Researcher: The target is UTP--glucose-1-phosphate uridylyltransferase from an unclassified Acidobacteriota bacterium.

Target sequence: MTPMKRRARLGQVRKAVIPVAGLGTRFLPATKAMPKEMLTLVDKPLIQYAVEEAVASGIEEIILITGEGTDPIVEHFARQRGLERELKKRGKAGEARLVERLGRLARVRTVRQAEPLGLGHAVGCARRLVGREPFAVLLPDDLIDAALPCTKQLLEVHAACGGSVVATQRVEGPALERFGVMRVEPAAATRRKWRHRLFRVRDLVEKPTLARAPSSWVVVGRYILEPEVFDFIAAIRPGKGGEIQLTDALRIAARERAVHALAFGGVRHDAGDKLGFLRATLYYALKHPELGSAFREALKSLKL

Starting binder: GSEEEEARNEARSAEVQAFLVESQEGLNLEERVMNVMVQLLAQLYLVTLDPRVFRAARRSARAFRRALERSR

A model of the two together, with the target as the first chain:
Amino acid sequence: MTPMKRRARLGQVRKAVIPVAGLGTRFLPATKAMPKEMLTLVDKPLIQYAVEEAVASGIEEIILITGEGTDPIVEHFARQRGLERELKKRGKAGEARLVERLGRLARVRTVRQAEPLGLGHAVGCARRLVGREPFAVLLPDDLIDAALPCTKQLLEVHAACGGSVVATQRVEGPALERFGVMRVEPAAATRRKWRHRLFRVRDLVEKPTLARAPSSWVVVGRYILEPEVFDFIAAIRPGKGGEIQLTDALRIAARERAVHALAFGGVRHDAGDKLGFLRATLYYALKHPELGSAFREALKSLKL
Amino acid sequence: GSEEEEARNEARSAEVQAFLVESQEGLNLEERVMNVMVQLLAQLYLVTLDPRVFRAARRSARAFRRALERSR
């Protein structure tokens, strides 16, 4: 095996899968005519935060798993040379650069998920475009603000340990029932920064009751997956409701390979519902390097 | 009664939805702040369904549109 071929498979994760086929029902009626991922959060749509995190982590190719009504998401990142030329002709160079920058942010490819058959099924749809390479998965509903992007933090673990890597955080109480929950053991930390934050995954349970939860360590929607996960996805029998869960594929991976979890650094926001989206808007707006001070002043003068 | 209140909330929600999808391109700093205020108030209305919040969202959206017209 040549050094270059081995290095590409071991050291360069260049592809990310971002599932966007969900119906967005928790945001109705706002999402009746618009996919949830295109709702604006401060100064860009929700999906752009995930894509920018992936690109900042070294990802070159974004594979969107699409569904009904997702064309606006794809068009947002599409190269639009005709529009760029027309804007330049009209003396709108700033707007032309913006449109060009969005179209060049990453190479975007799509695969349709014909039916909403679960996250495992959605990831499985990317098999042909991923090929036999490790890849990232980012769920747009998880907004993660971190100095080192969460996806990059997982890539560092993947480079050091091998095998699939999952982001985790502690969740206490009944909120655990909304997540995949892991049974974990401490992993040998090869880096000081991972001490007490790096785990070996031994089991995963999707949305357990609180009494049956194996720990307080939940799955957060950032993953680095080995390509063998596609075989594990194909081997899973659908659960009730016909859904194929990524958690179940990772259970197989944990038994047959090494799977690690990292308690990542950063702040996570759940943009998957109206209240979480509201809280994320406040957080990002107040923290915004250009807007934050003026926005804080505008809040002080708000009359309800 | 409650059927009429539900219909009013649905109509308000539809109007508020329009605010959430407005373009960000070409906005100056003050316009960007106004836009975020409209987003915040729209999102707060969708969580609370409070008519006072709706009226604030509408006032903010109108102010934002006037600012956009002046910058032409």

All structures and binding changes here are computed predictions, not laboratory measurements.

What's the likely effect of E25F+M37I+A56D? In the binder's second helix, M37 packs against target F295, A298 and L299, while E25 and A56 only graze the target.

Modeller: Likely a large loss in binding. No reliable pose emerges. Branched isoleucine may fit that hydrophobic patch less well than flexible methionine, but any of the substitutions could be responsible.

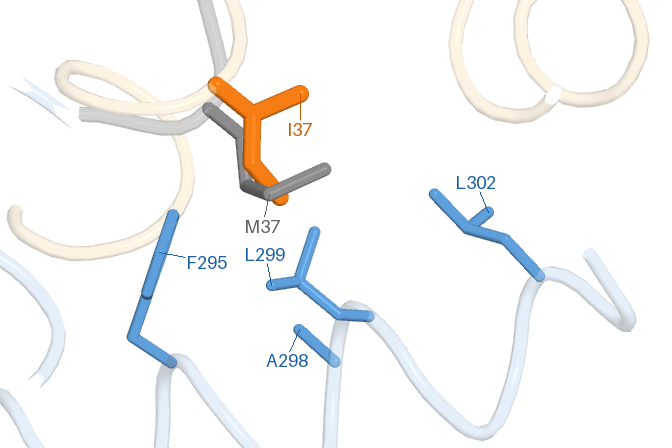
M37I beside target F295, A298, L299 and L302, with the old side chain gray, the new one orange and the target's residues blue. Dashes in these pictures mark polar contacts in a single prediction; only those that persist from model to model count as bonds in the text.

Researcher: Is Q17R+R32K+V47M favourable? Binder Q17 hydrogen-bonds to the backbone of target P29 and A30, R32 forms salt bridges with target D43 and E290, and V47 rests on target K274 and L275.

Modeller: No, it's predicted to be strongly unfavourable, with no dependable placement. Lysine keeps the charge but may not bridge the acids as arginine does, though its effect isn't isolated.

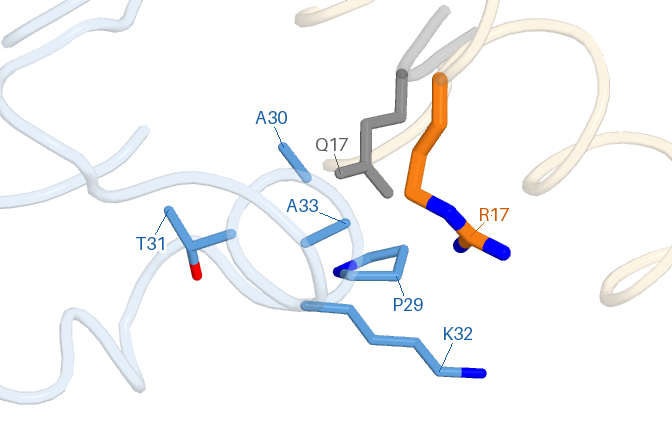
Q17R with target P29, A30 and T31.

Researcher: Does L40E+L41G+L46F bind more tightly than the parent? Binder L40 packs against target L278 and L282, L41 meets target L302, and L46 skims target K274.

Modeller: No, far less tightly, by prediction, and the pose is uncertain. Glutamate probably buries a charge among leucines, while glycine removes packing and can loosen a helix.

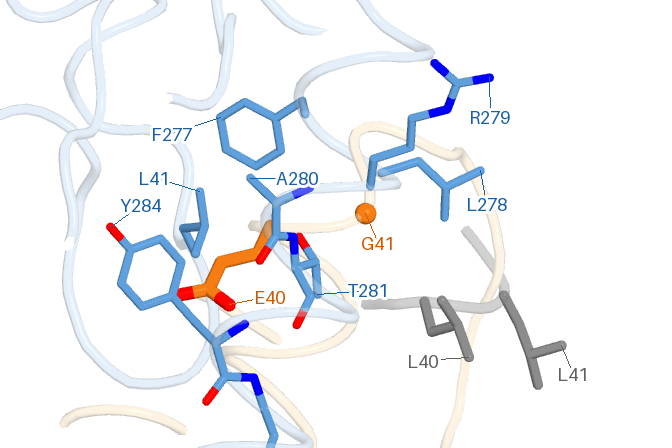
L40E+L41G laid onto the parent's pose, near target F277, L278 and T281.

Researcher: Is Q17R+L29R an improvement? Binder Q17 lies against target P29 and A30, and L29 against target L291.

Modeller: No, it's a big predicted step backward, again without a trustworthy pose, so the starting design remains the parent. Both candidates containing Q17R fare badly, but a charge against target L291 could also explain this one.

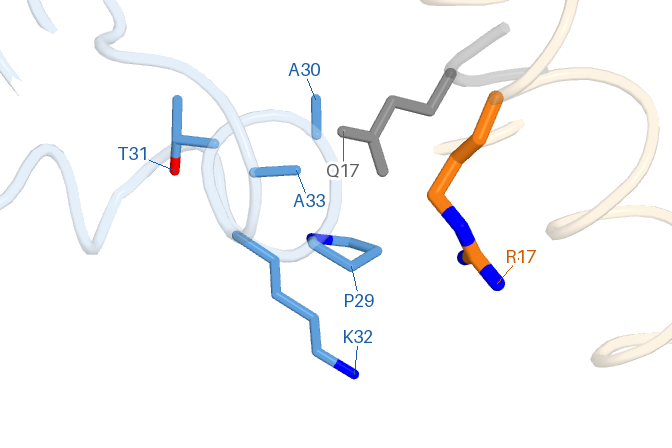
Q17R near target P29, A30 and A33.

Researcher: What should we expect from G1S+E10Q+Q17L? Binder G1 and E10 have no lasting contacts, and Q17, in the first helix, has those backbone hydrogen bonds.

Modeller: Likely a gain in binding, and this becomes the parent. L17 packs against target A30 and L39, and binder L20 gains a backbone hydrogen bond with target T40. S1 stays clear, and Q10 brushes target P29. Hydrophobic packing may more than repay the lost glutamine bonds, although the credit belongs to the set.

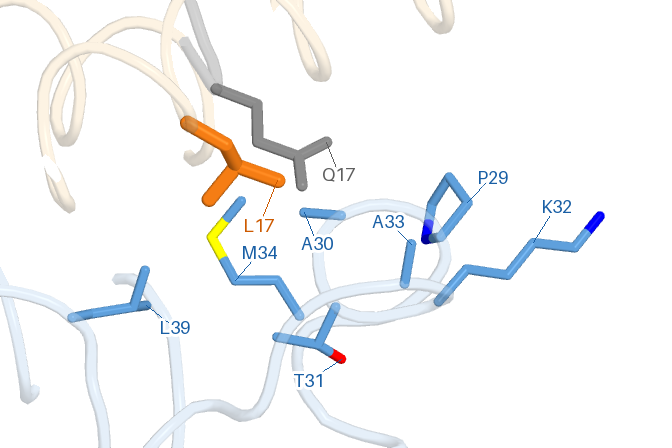
Q17L among target P29, A30, M34 and L39.

Researcher: Would N35H be favourable? Binder N35, in the second helix, only just reaches target V42.

Modeller: It's predicted to be neutral, so the parent stays. Histidine grazes target T40 and V42, perhaps too lightly to matter.

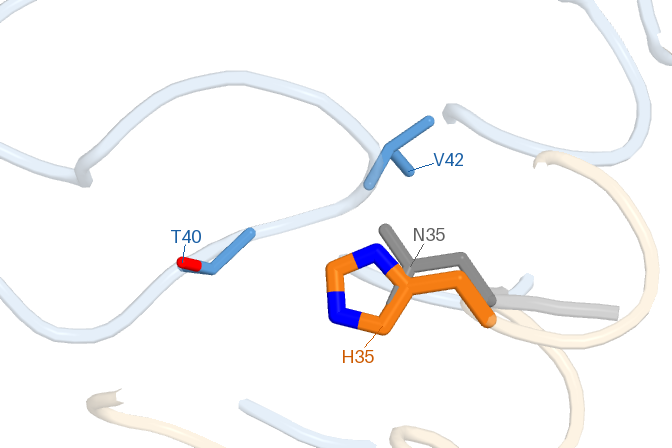
N35H beside target T40 and V42.

Researcher: Does A14G tighten binding? Binder A14 sits in the first helix with no stable target contact.

Modeller: No, it's expected to bind about as tightly, and isn't kept. Glycine makes no contact either, which probably explains the indifference.

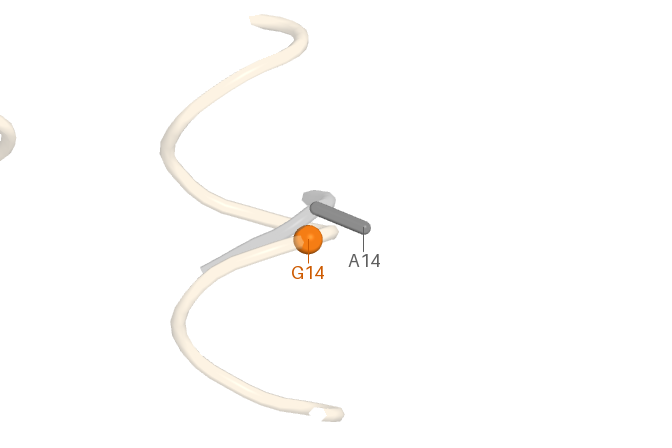
A14G, with no target residue close enough to draw.

Researcher: Does L17T+L20I+L44V improve on the parent? Binder L17 and L20 both pack against target L39, L20 hydrogen-bonds with target T40, and L44 lightly touches target L278 and L304.

Modeller: No, it's a major predicted setback. T17 contacts target P29 and A30 instead, while I20 hardly reaches target L39 and loses the hydrogen bonds. V44 packs against target L278, but binder L29 loses target L291. All the new side chains branch next to the backbone, which may suit these helices less well than leucine.

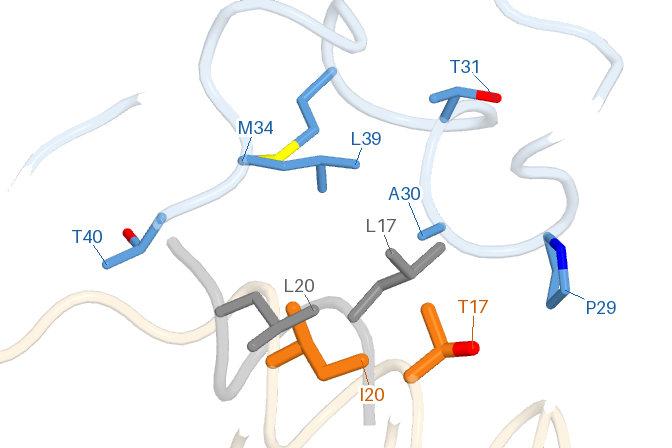
L17T+L20I with target P29, A30, L39 and T40.

Researcher: What's the likely effect of A14G+A18V+L40V? Binder A14 and A18 have no regular contacts, while L40 sits against target L278 and L282.

Modeller: Likely stronger binding, making this the new parent. V40 keeps those contacts and adds target F295, and binder L44 settles onto target L278, although R32 loses its salt bridge to target D43. G14 and V18 stay out of contact. A smaller hydrophobic side chain may seat the helix better, but only A14G has been assessed alone, and it was neutral.

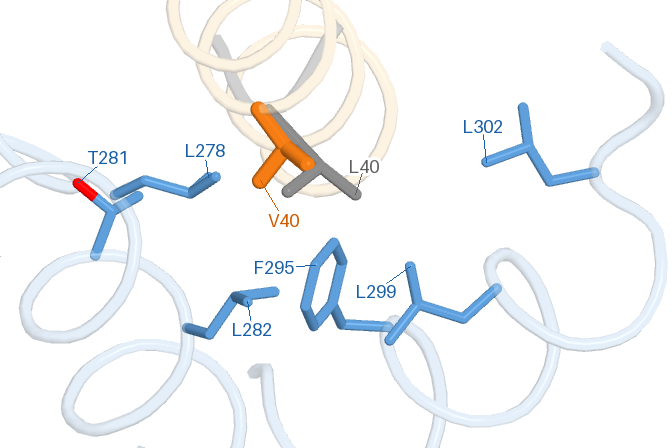
L40V among target L278, L282 and F295.

Researcher: Is E25Y+L29F a favourable change? Binder E25, in the loop between the first two helices, grazes target E95, and L29 packs against target L291.

Modeller: Yes, the prediction is favourable, and both carry forward. Y25 reaches target L83, L87 and V99, and F29 covers target L291 and A294, though binder L20 loses its bonds to target T40. The rings plausibly bury more hydrophobic surface, and removing an acid near target E95 may help. The earlier E25F candidate fared badly, but it carried other substitutions.

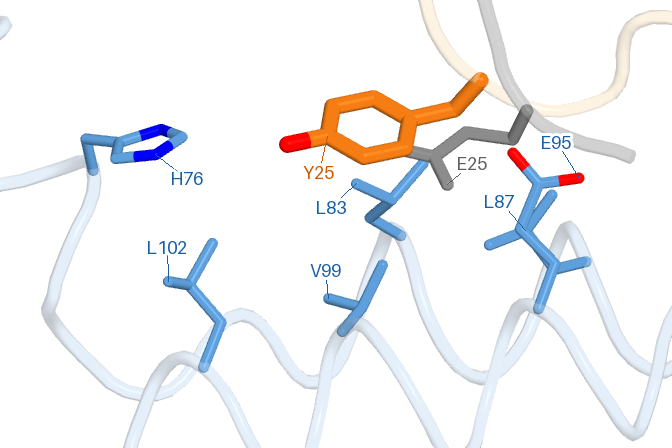
E25Y with target L83, L87, E95 and V99.

Researcher: Does Q10R+V21L+V36F bind more tightly? Binder Q10 brushes target P29, V21 contacts target L39, and V36 sits against target V42 and F295.

Modeller: No, modelled binding is much weaker. R10 still only brushes target P29, and L21 shifts to target M34. F36 adds target T281 and A285, but binder V33 loses target A294, and Q39 stops packing against target T40 and V42. The ring may wedge the helix away, so extra contacts at one position needn't help overall.

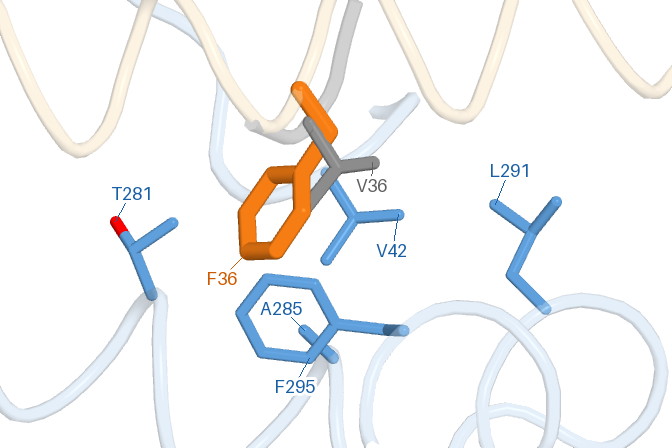
V36F among target V42, T281, A285 and F295.

Researcher: Is V33Y+L44I an improvement? Binder V33 rests on target A294, and L44 on target L278.

Modeller: No, it's predicted to be far worse, with no convincing pose. Tyrosine may be too bulky against the target's helix, though isoleucine could contribute too.

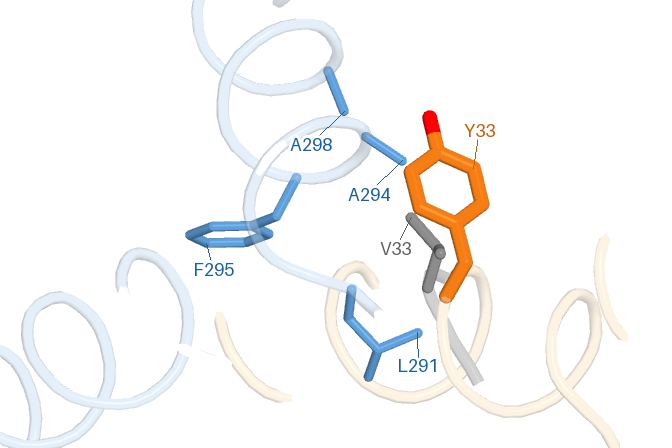
V33Y near target L291, A294, F295 and A298.

Researcher: What would N35H do on the present parent? Binder N35 still makes only glancing contact with target V42.

Modeller: Likely a gain in binding, and it's kept. H35 now packs against target T40, and binder L17 gains target L28, while Q24 loses its packing on target T40. Since this substitution was neutral earlier, the intervening changes may have positioned the ring better.

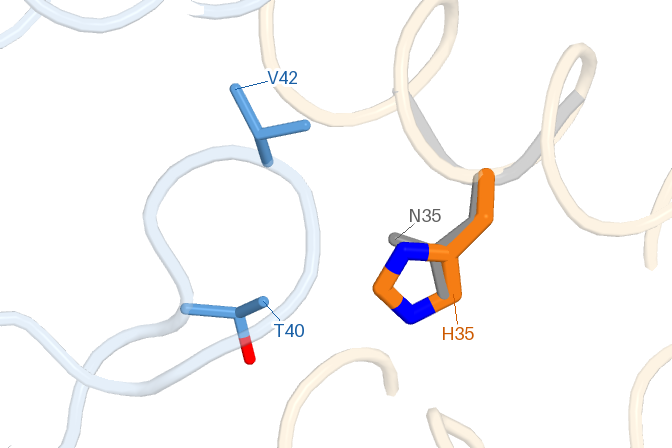
N35H with target T40 and V42.

Researcher: Would E15F+Q24D+Q39E be favourable? Binder E15 skims target A30, and Q24 lies loosely near target residues including D43 and E95. Binder Q39 packs against target T40 and V42 and hydrogen-bonds to the latter's backbone.

Modeller: No, it's predicted to be highly unfavourable, and no pose is reliable. Glutamate lacks glutamine's hydrogen-bond donor, and aspartate may be repelled by the nearby acids, but the effects can't be separated.

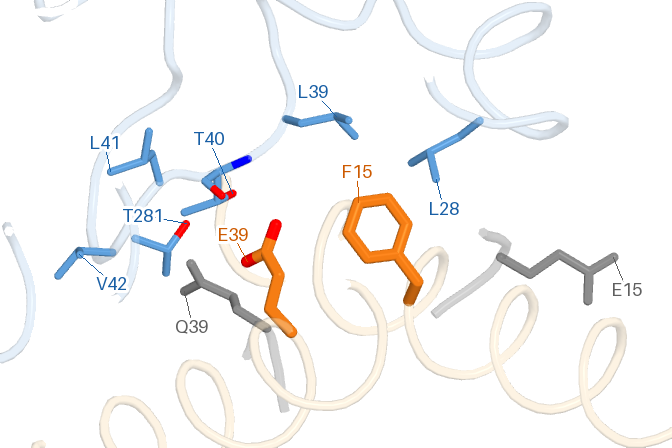
Q39E+E15F laid onto the parent's pose, with target L28, T40 and V42.

Researcher: Which design is best overall, and what does this target want?

Modeller: The best carries G1S+E10Q+A14G+Q17L+A18V+E25Y+L29F+N35H+L40V. It has a confidently modelled interface and is predicted to bind far better than the start.

Final binder: SSEEEEARNQARSGEVLVFLVESQYGLNFEERVMHVMVQVLAQLYLVTLDPRVFRAARRSARAFRRALERSR

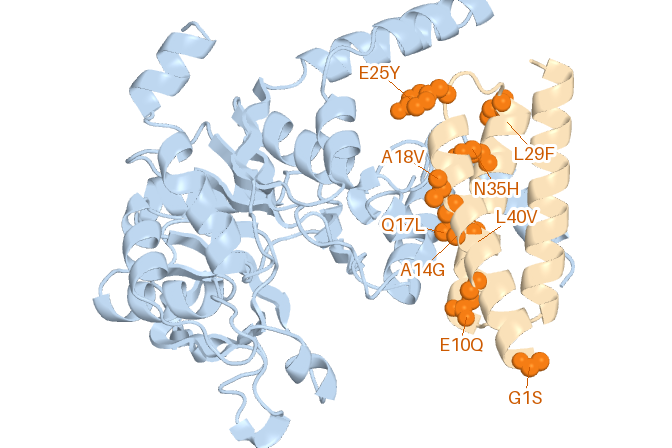
The whole final complex, with the target pale blue, the binder pale orange and side chains that differ from the start as orange spheres.

The predictions favour a largely hydrophobic second helix on the binder, with compact valines at 33, 36 and 40, and M37, L41, L44 and V47 lining the target's surface from K274 to L302. At the edges, they favour binder L17, V18 and V21 against target L28, M34 and L39, and rings at binder 25, 29 and 35 against target L83, L291 and T40 respectively.

The polar anchors to keep are binder R32, which pairs with target D43 and E290 in the final design, Q39 on the backbone of target V42, and Q43 on target T281.

The predictions disfavour candidates with charges at binder 17, 29, 39 or 40, large rings at 33 or 36, or isoleucine or valine at 44. These warnings all come from combined substitutions, so each individual cause remains an inference.